# Side-chain swaps in a nanobody against ribosomal protein L17

The target is 50S ribosomal protein L17 from Saganbacteria.

Target sequence: MRHKRKLKKLGRPTDQRLALLRDGVLALIKYGKIKTTVTRAKEIRKMAEKLLTLGKKGTVASRREAYKKLGDRDSVGKLFEIASRFAERNGGFTRQTKIGVRRGDAVAIASIEFVD

Starting nanobody (numbered sequentially): EVQLVESGGGLVQPGGSLRLSCAASGVTGDILYMGWFRQAPGKGREFVATHARYDGKDRTNYADSVKGRFTISRDNAGNSVYLQMNSLRAEDTAVYYCLFVVQDPENPDSSTRYWGQGTQVTVSS

The two are predicted to dock like this:
């Protein structure tokens, strides 16, 4: 029990963690609002805010950089469309709201959404 | 030097229409996107509409409060942006600012946001 669970936790590669984070950001872009744990929400927001700053610039170079991080052309297009709404704003593009605890393990759950 | 000239504002009754225009001159880099923002008395500047062309396709985005009533467009040369405002309401009263975001000609990794001086739109009986 402890050894298997500990080995899984210790053996998790950085690439796997980054892939989960990227998938969370892709879902946020696609749906506009997502629910996840408070801890994961903080990481997703940090990445999303950086990507929206790129989108506000609107340059070909910024688009290429966003594609490197997201890996999906349609999501980059939608990200840049969303970012144009924030042309007058510097940061604070997302809002995190605690919405409860998960029944099984009482982990705090939050939602993330784009501000308007 | 980039200069933006806005026109088309004025006083109109509820249910009326106005067309705002904004012409850019002195642009030497690529225009990346353009748009309209507005500021009502005592409020911050808020998003109204944006227009961009990516991969030969036009992309528009609208604030929920104006969808179906306002239409953003541009001329063929891309140096002018327009906002057709239909079914105007009292809450549309604001100073409207055009936005051009232009790639810096000497630094292709950066862009500059240019704002117009604003044109007043007043919707009142």
């Amino acid at each position: 029990m402890r050894h298997k669970r500990k080995l899984k936790k210790l053996g998790r590669p950085t690439d796997q963690r980054l892939a989960l984070l990227r998938d969370g950001v892709l879902a946020l872009i696609k749906y506009g609002k997502i629910k996840t744990t408070v801890t994961r929400a903080k990481e997703i927001r940090k990445m999303a805010e950086k990507l929206l700053t790129l989108g506000k610039k609107g340059t070909v170079a910024s688009r290429r950089e966003a594609y490197k991080k997201l890996g999906d052309r349609d999501s980059v297009g939608k990200l840049f469309e969303i970012a144009s709404r924030f042309a007058e704003r510097n940061g604070g593009f997302t809002r995190q709201t605690k919405i409860g605890v998960r029944r099984g393990d009482a982990v705090a759950i939050a939602s993330i959404e784009f501000v308007d | 030097e980039v200069q933006l000239v806005e026109s088309g504002g004025g006083l109109v009754q509820p249910g009326g229409s106005l067309r705002l225009s904004c012409a850019a001159s002195g642009v030497t880099g690529d225009i990346l996107y353009m748009g309209w923002f507005r500021q009502a008395p005592g409020k911050g500047r808020e998003f109204v509409a944006t227009h961009a062309r990516y991969d030969g396709k036009d992309r528009t985005n609208y604030a929920d409060s104006v969808k179906g009533r306002f239409t953003i467009s541009r001329d063929n040369a891309g140096n002018s942006v327009y906002l057709q405002m239909n079914s105007l309401r009292a809450e549309d009263t604001a100073v409207y600012y055009c936005l051009f975001v232009v790639q810096d000609p000497e630094n292709p990794d950066s862009s500059t946001r240019y704002w117009g001086q604003g044109t007043q739109v007043t919707v009142s009986s």

All structures and binding effects here were predicted by computer, not measured.

## Step 1

Swapping leucine 32 to alanine, tyrosine 54 to tryptophan and arginine 113 to lysine improved predicted affinity over the starting design. In CDR2, Tyr54 had packed against target Arg63; the broader tryptophan also covered Val76, Gly77 and Phe80. In CDR1, Ala32 gave up target Thr59, which binder Gln103 took over. In CDR3, Lys113 kept a hydrogen bond to target Ala87's backbone without arginine's closeness to the positive Lys56. No swap could be credited alone, but together they formed the template, the best design so far.

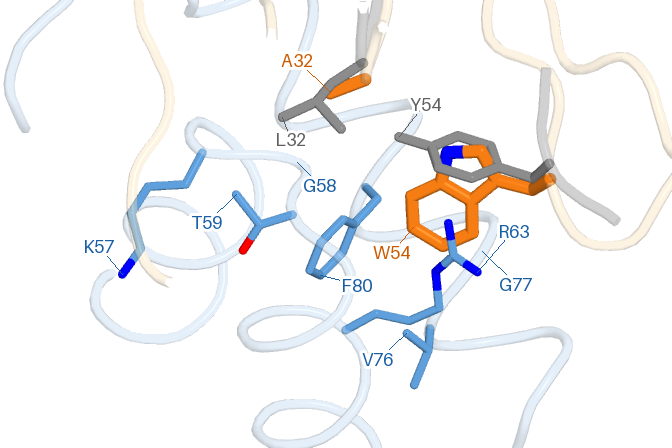
Tyrosine 54 to tryptophan and leucine 32 to alanine, with old side chains gray, new ones orange and target residues, including Gly58, Arg63 and Phe80, blue. In every panel, a dashed line is a polar contact in that particular model; only those that persist from model to model count as bonds in the text.

## Step 2

Arginine 59 to threonine, glutamine 103 to tyrosine and serine 110 to aspartate: a far worse predicted binder. Arg59 had rested on target Gly77, Gln103 had hydrogen-bonded to Val60's backbone, and Ser110 had grazed Thr59. The variant had no reliable placement, so the cause stayed unclear.

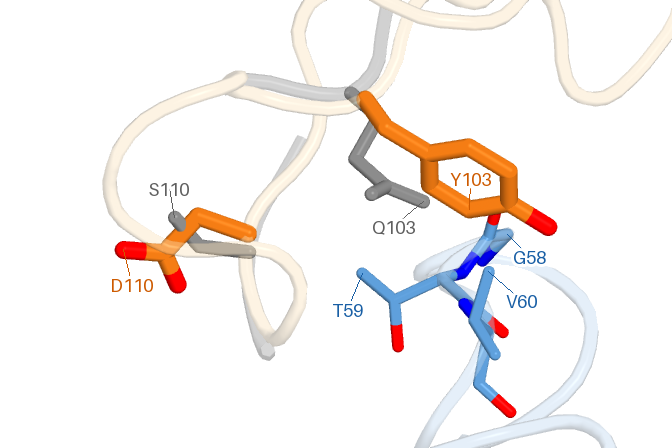
Glutamine 103 to tyrosine and serine 110 to aspartate, near target Gly58, Thr59 and Val60.

## Step 3

Against the template, the tyrosine 33 to isoleucine variant's predicted hold was far looser. This CDR1 tyrosine had packed on target Lys56 and Ser84 and hydrogen-bonded to Lys56's backbone. Isoleucine, shorter and lacking a hydroxyl, kept only Ser84, and binder Asn61 and Asp109 also lost hydrogen bonds. Tyrosine's reach and polar tip probably anchored the interface.

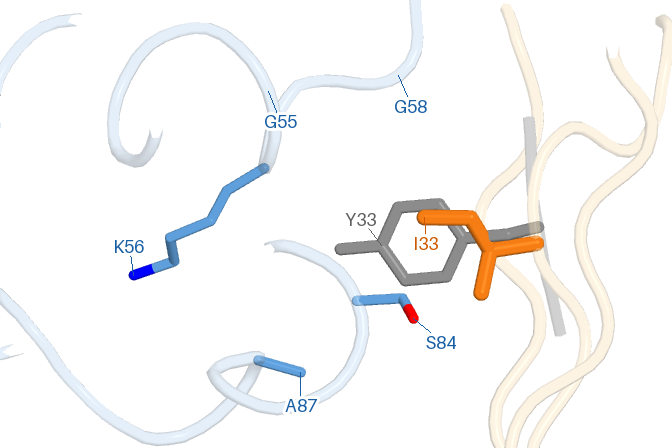
Tyrosine 33 to isoleucine, near target Lys56 and Ser84.

## Step 4

Modeling alanine 32 to glycine appeared to leave binding about the same. Packing on target Gly58 faded to a light touch, suggesting that the methyl group contributed little. The template kept alanine.

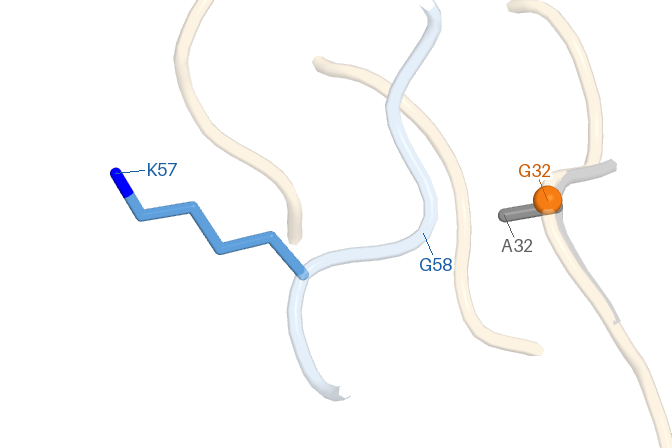
Alanine 32 to glycine, near target Lys57 and Gly58.

## Step 5

With alanine 32 to histidine, aspartate 109 to valine and lysine 113 to tryptophan, predicted affinity declined steeply from the template. His32 only brushed target Gly58, and Val109 traded a backbone hydrogen bond with Lys57 for packing on Ala61. Trp113 engaged target Lys56, while binder Tyr33 shifted from that residue toward Gly55 and Phe80. The bulky indole may have displaced the tyrosine, though no swap was isolated.

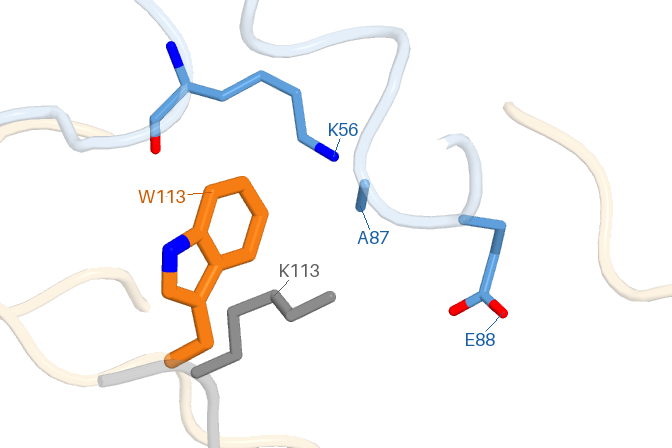
Lysine 113 to tryptophan, near target Lys56, Ala87 and Glu88.

## Step 6

Serine 111 to tyrosine: a much worse binder in the prediction. This small CDR3 residue had hydrogen-bonded to the backbone of target Lys57. No dependable complex emerged with tyrosine, whose ring perhaps could not fit so close to the main chain.

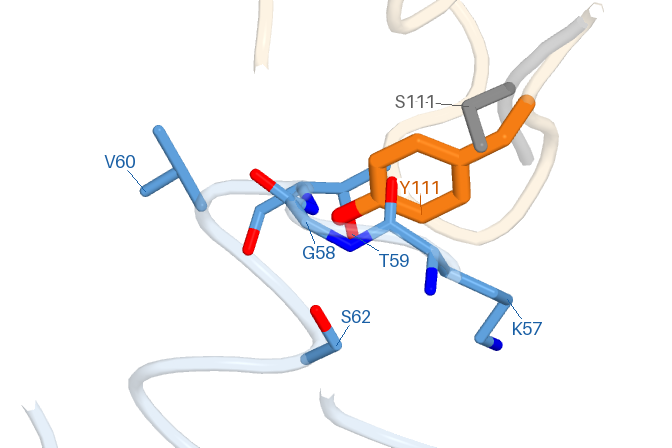
Serine 111 to tyrosine, laid onto the earlier design's pose near target Lys57 and Thr59.

## Step 7

Judged against the template, swapping threonine 50 to arginine made the modeled hold much looser. This CDR2 threonine had hydrogen-bonded to target Ser84. Arginine packed on Ser84 and Glu81 but lost that bond and formed no salt bridge. Binder Tyr33, Arg59 and Asn61 also lost contacts, suggesting crowding that a new salt bridge between binder Arg45 and target Glu88 could not offset.

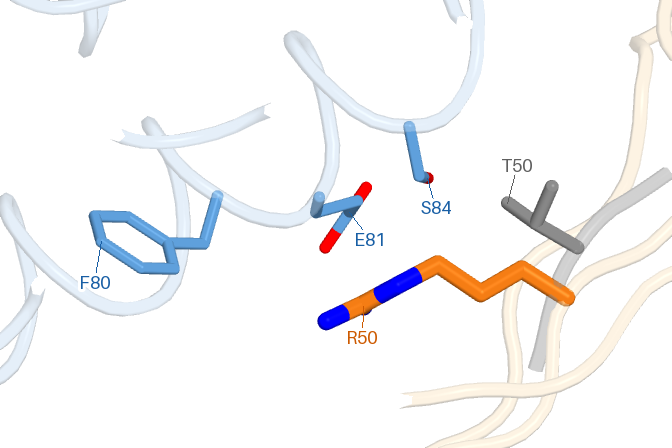
Threonine 50 to arginine, near target Glu81 and Ser84.

## Step 8

Modeled next were threonine 50 to aspartate, arginine 59 to serine and aspartate 109 to glutamate, which appeared to impair binding severely. The original residues had met target Ser84, Gly77 and Lys57, respectively. Added negative charge near target Glu81 might have been unwelcome, but without a trustworthy pose that remained a guess.

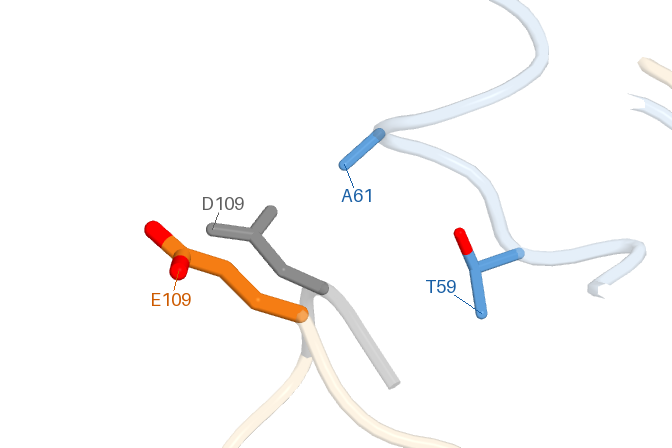
Aspartate 109 to glutamate, laid onto the earlier design's pose near target Thr59 and Ala61.

## Step 9

For leucine 99 to tryptophan, predicted affinity declined from the template. At the base of CDR3, leucine had hardly reached target Ala87, whereas tryptophan packed on both Ala87 and Ser84. However, binder Tyr33 exchanged its hydrogen bond to target Lys56 for bonds to Gly55 and Phe80, much as in step 5. The extra packing seemingly came at that anchor's expense.

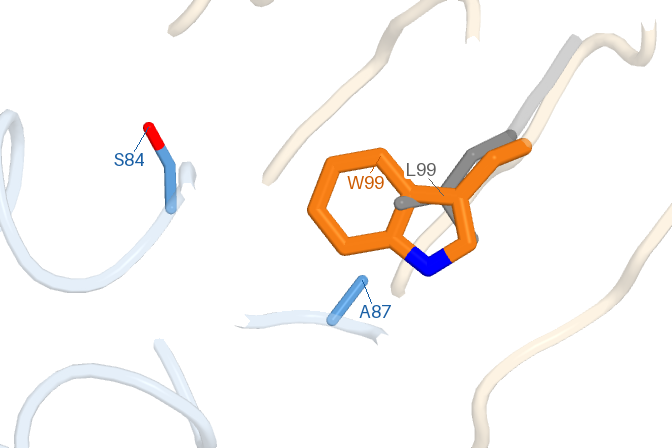
Leucine 99 to tryptophan, near target Ser84 and Ala87.

## Step 10

Alanine 52 to glutamine: a better predicted binder. This CDR2 alanine had made no lasting target contact, while glutamine was long enough to pack on target Phe80 and hydrogen-bond to its backbone. Binder Asn61 moved its bond from target Glu81's backbone to the side chain, and binder Pro108 gained a backbone bond to Thr59. Filling unused space probably helped, and this variant became the template.

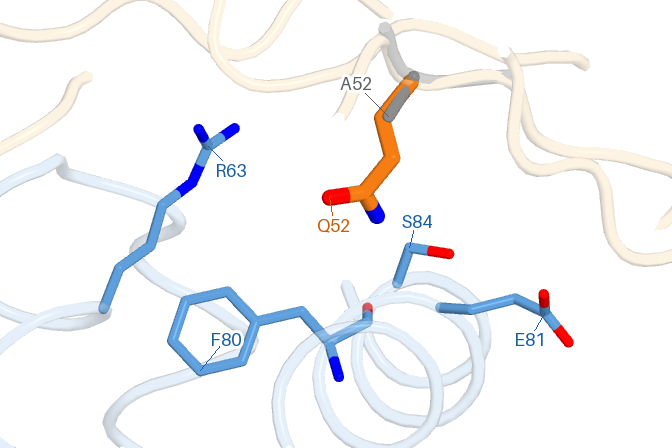
Alanine 52 to glutamine, near target Phe80 and Glu81.

## Step 11

Compared with the template, the variant with glutamine 52 to tyrosine, arginine 59 to tyrosine and glutamine 103 to asparagine had a far looser predicted hold. Both tyrosines packed on target Gly77 and Glu81, but Gln52's hydrogen bond to Phe80 vanished, as did the salt bridge Arg59 had by then formed with Glu81. The shorter Asn103 lost the bond to target Val60. Aromatic packing apparently could not replace these polar links collectively.

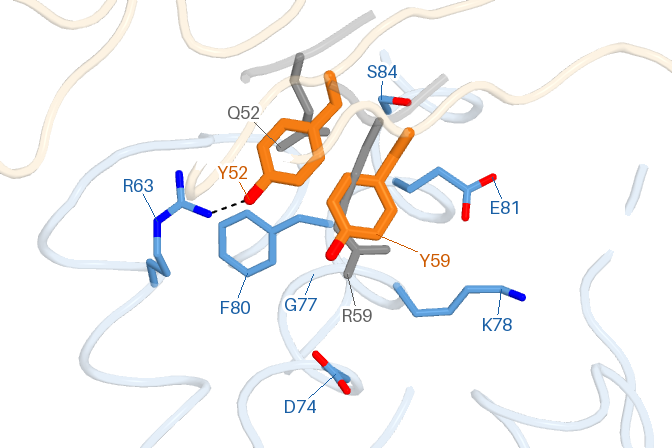
Glutamine 52 and arginine 59, each to tyrosine, near target Gly77, Phe80 and Glu81.

## Step 12

Modeling glutamine 52 to leucine, tryptophan 54 to tyrosine and glutamate 106 to tyrosine appeared to leave binding essentially unaffected. Leu52 packed on target Phe80 without a hydrogen bond, Tyr54 exchanged Phe80 for Arg73, and CDR3 position 106 stayed out of steady contact. Packing may therefore have sufficed at 52, although a new backbone bond from binder Ala32 to target Arg63 could have compensated. The template was retained.

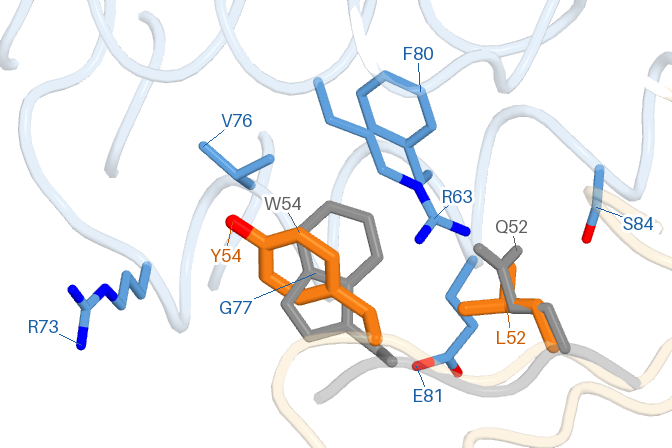
Tryptophan 54 to tyrosine and glutamine 52 to leucine, near target Arg63, Arg73 and Phe80.

## Step 13

After tyrosine 33 to leucine, tryptophan 54 to serine and lysine 113 to leucine, predicted affinity fell far below the template's, with no credible pose. The swaps removed the rings lying on target Lys56 and the Val76–Phe80 patch, and replaced the lysine bonded to Ala87. Given step 3, losing Tyr33 might alone have been enough.

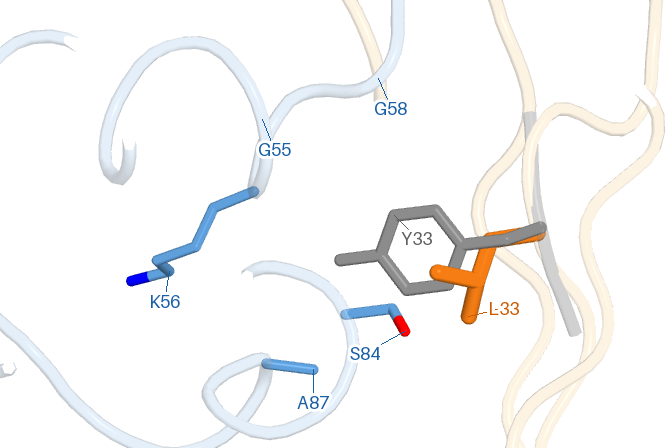
Tyrosine 33 to leucine, laid onto the earlier design's pose near target Lys56 and Ser84.

## Step 14

Serine 111 to tyrosine, now on the Gln52 template: a far worse predicted binder. This time a pose emerged, with the ring packed on target Lys57 but serine's hydrogen bond gone. Binder Asp109 lost its own bond to Lys57, and Gln52 its packing on Phe80, supporting the idea that this spot suited a small polar residue.

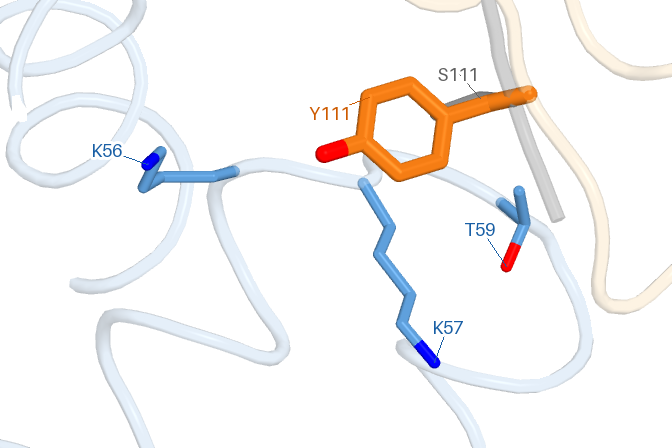
Serine 111 to tyrosine, near target Lys56, Lys57 and Thr59.

## Step 15

Relative to the template, arginine 53 to glutamate, arginine 59 to asparagine and serine 111 to valine left the computed hold far looser. In CDR2, Glu53 lost a backbone hydrogen bond to target Arg63, and Asn59 reached neither Gly77 nor Glu81. Val111 packed on target Lys57 but had no hydroxyl to bond with it. Any of these losses could have contributed.

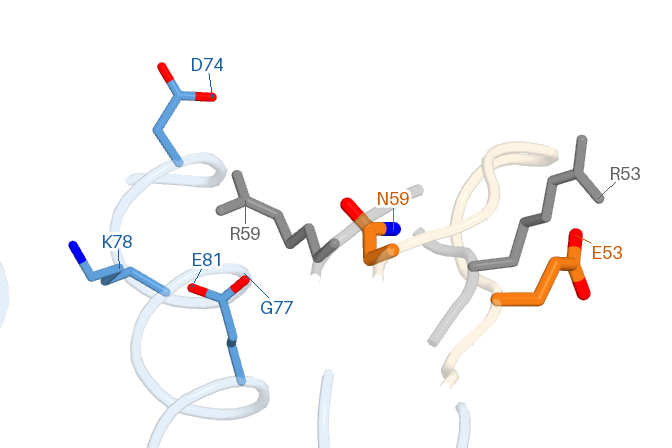
Arginine 59 to asparagine and arginine 53 to glutamate, with target Asp74, Gly77, Lys78 and Glu81.

## Step 16

Modeled alone, arginine 53 to asparagine appeared to enhance binding. Asn53 lost the backbone bond to target Arg63 and made no steady contact, while binder Ser111 gained packing on Lys57 and Lys113 formed a salt bridge with Glu88. Removing a positive charge near Arg63 may have helped, but the local contacts did not explain the gain. This variant became the template.

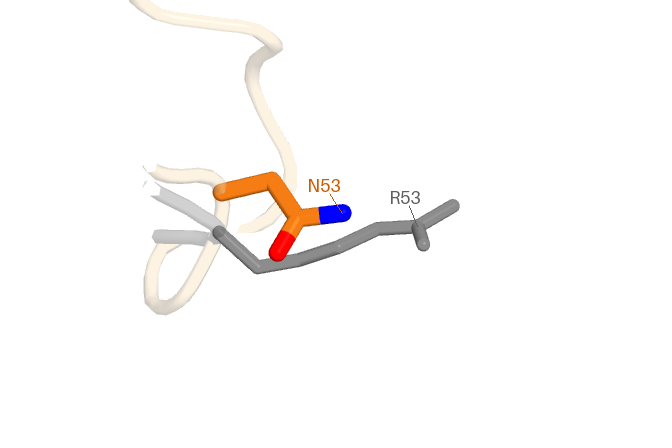
Arginine 53 to asparagine, with no target residue near enough to draw.

## The resulting design

The best design carried Ala32, Gln52, Asn53, Trp54 and Lys113. Its interface was confidently modeled, and its predicted binding was far better than the starting nanobody's.

Final sequence: EVQLVESGGGLVQPGGSLRLSCAASGVTGDIAYMGWFRQAPGKGREFVATHQNWDGKDRTNYADSVKGRFTISRDNAGNSVYLQMNSLRAEDTAVYYCLFVVQDPENPDSSTKYWGQGTQVTVSS

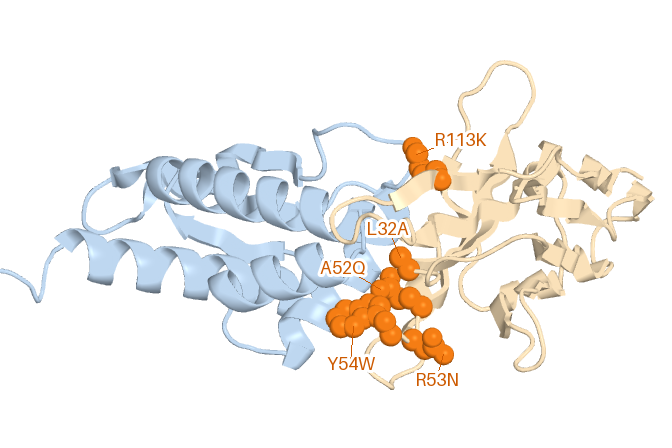
The whole final complex, with the target pale blue, the binder pale orange and changed side chains as orange spheres.

## What this target wants

The predictions favored three residues whose hydroxyls could bond to the target: Tyr33 at Lys56, compact Thr50 at Ser84, and small Ser111 at Lys57. They also favored covering the target's Val76–Phe80 patch with an aromatic ring at binder position 54 and a medium-length side chain, such as glutamine, at 52.

Around these, the best model paired binder Arg59 with target Asp74 and Glu81, Lys113 with Glu88, and Gln103 with Val60's backbone, while framework Phe37, Phe47, Asn61 and Trp115 covered target Arg85, Ala87 and Glu88. Every variant replacing Arg59 fared far worse, though always alongside other swaps. Position 32 tolerated very small residues, and 53 did better with asparagine than arginine.

The predictions argued against bulk at 50, 99 and 111, and against gaining packing at the cost of established hydrogen bonds, especially that of Tyr33.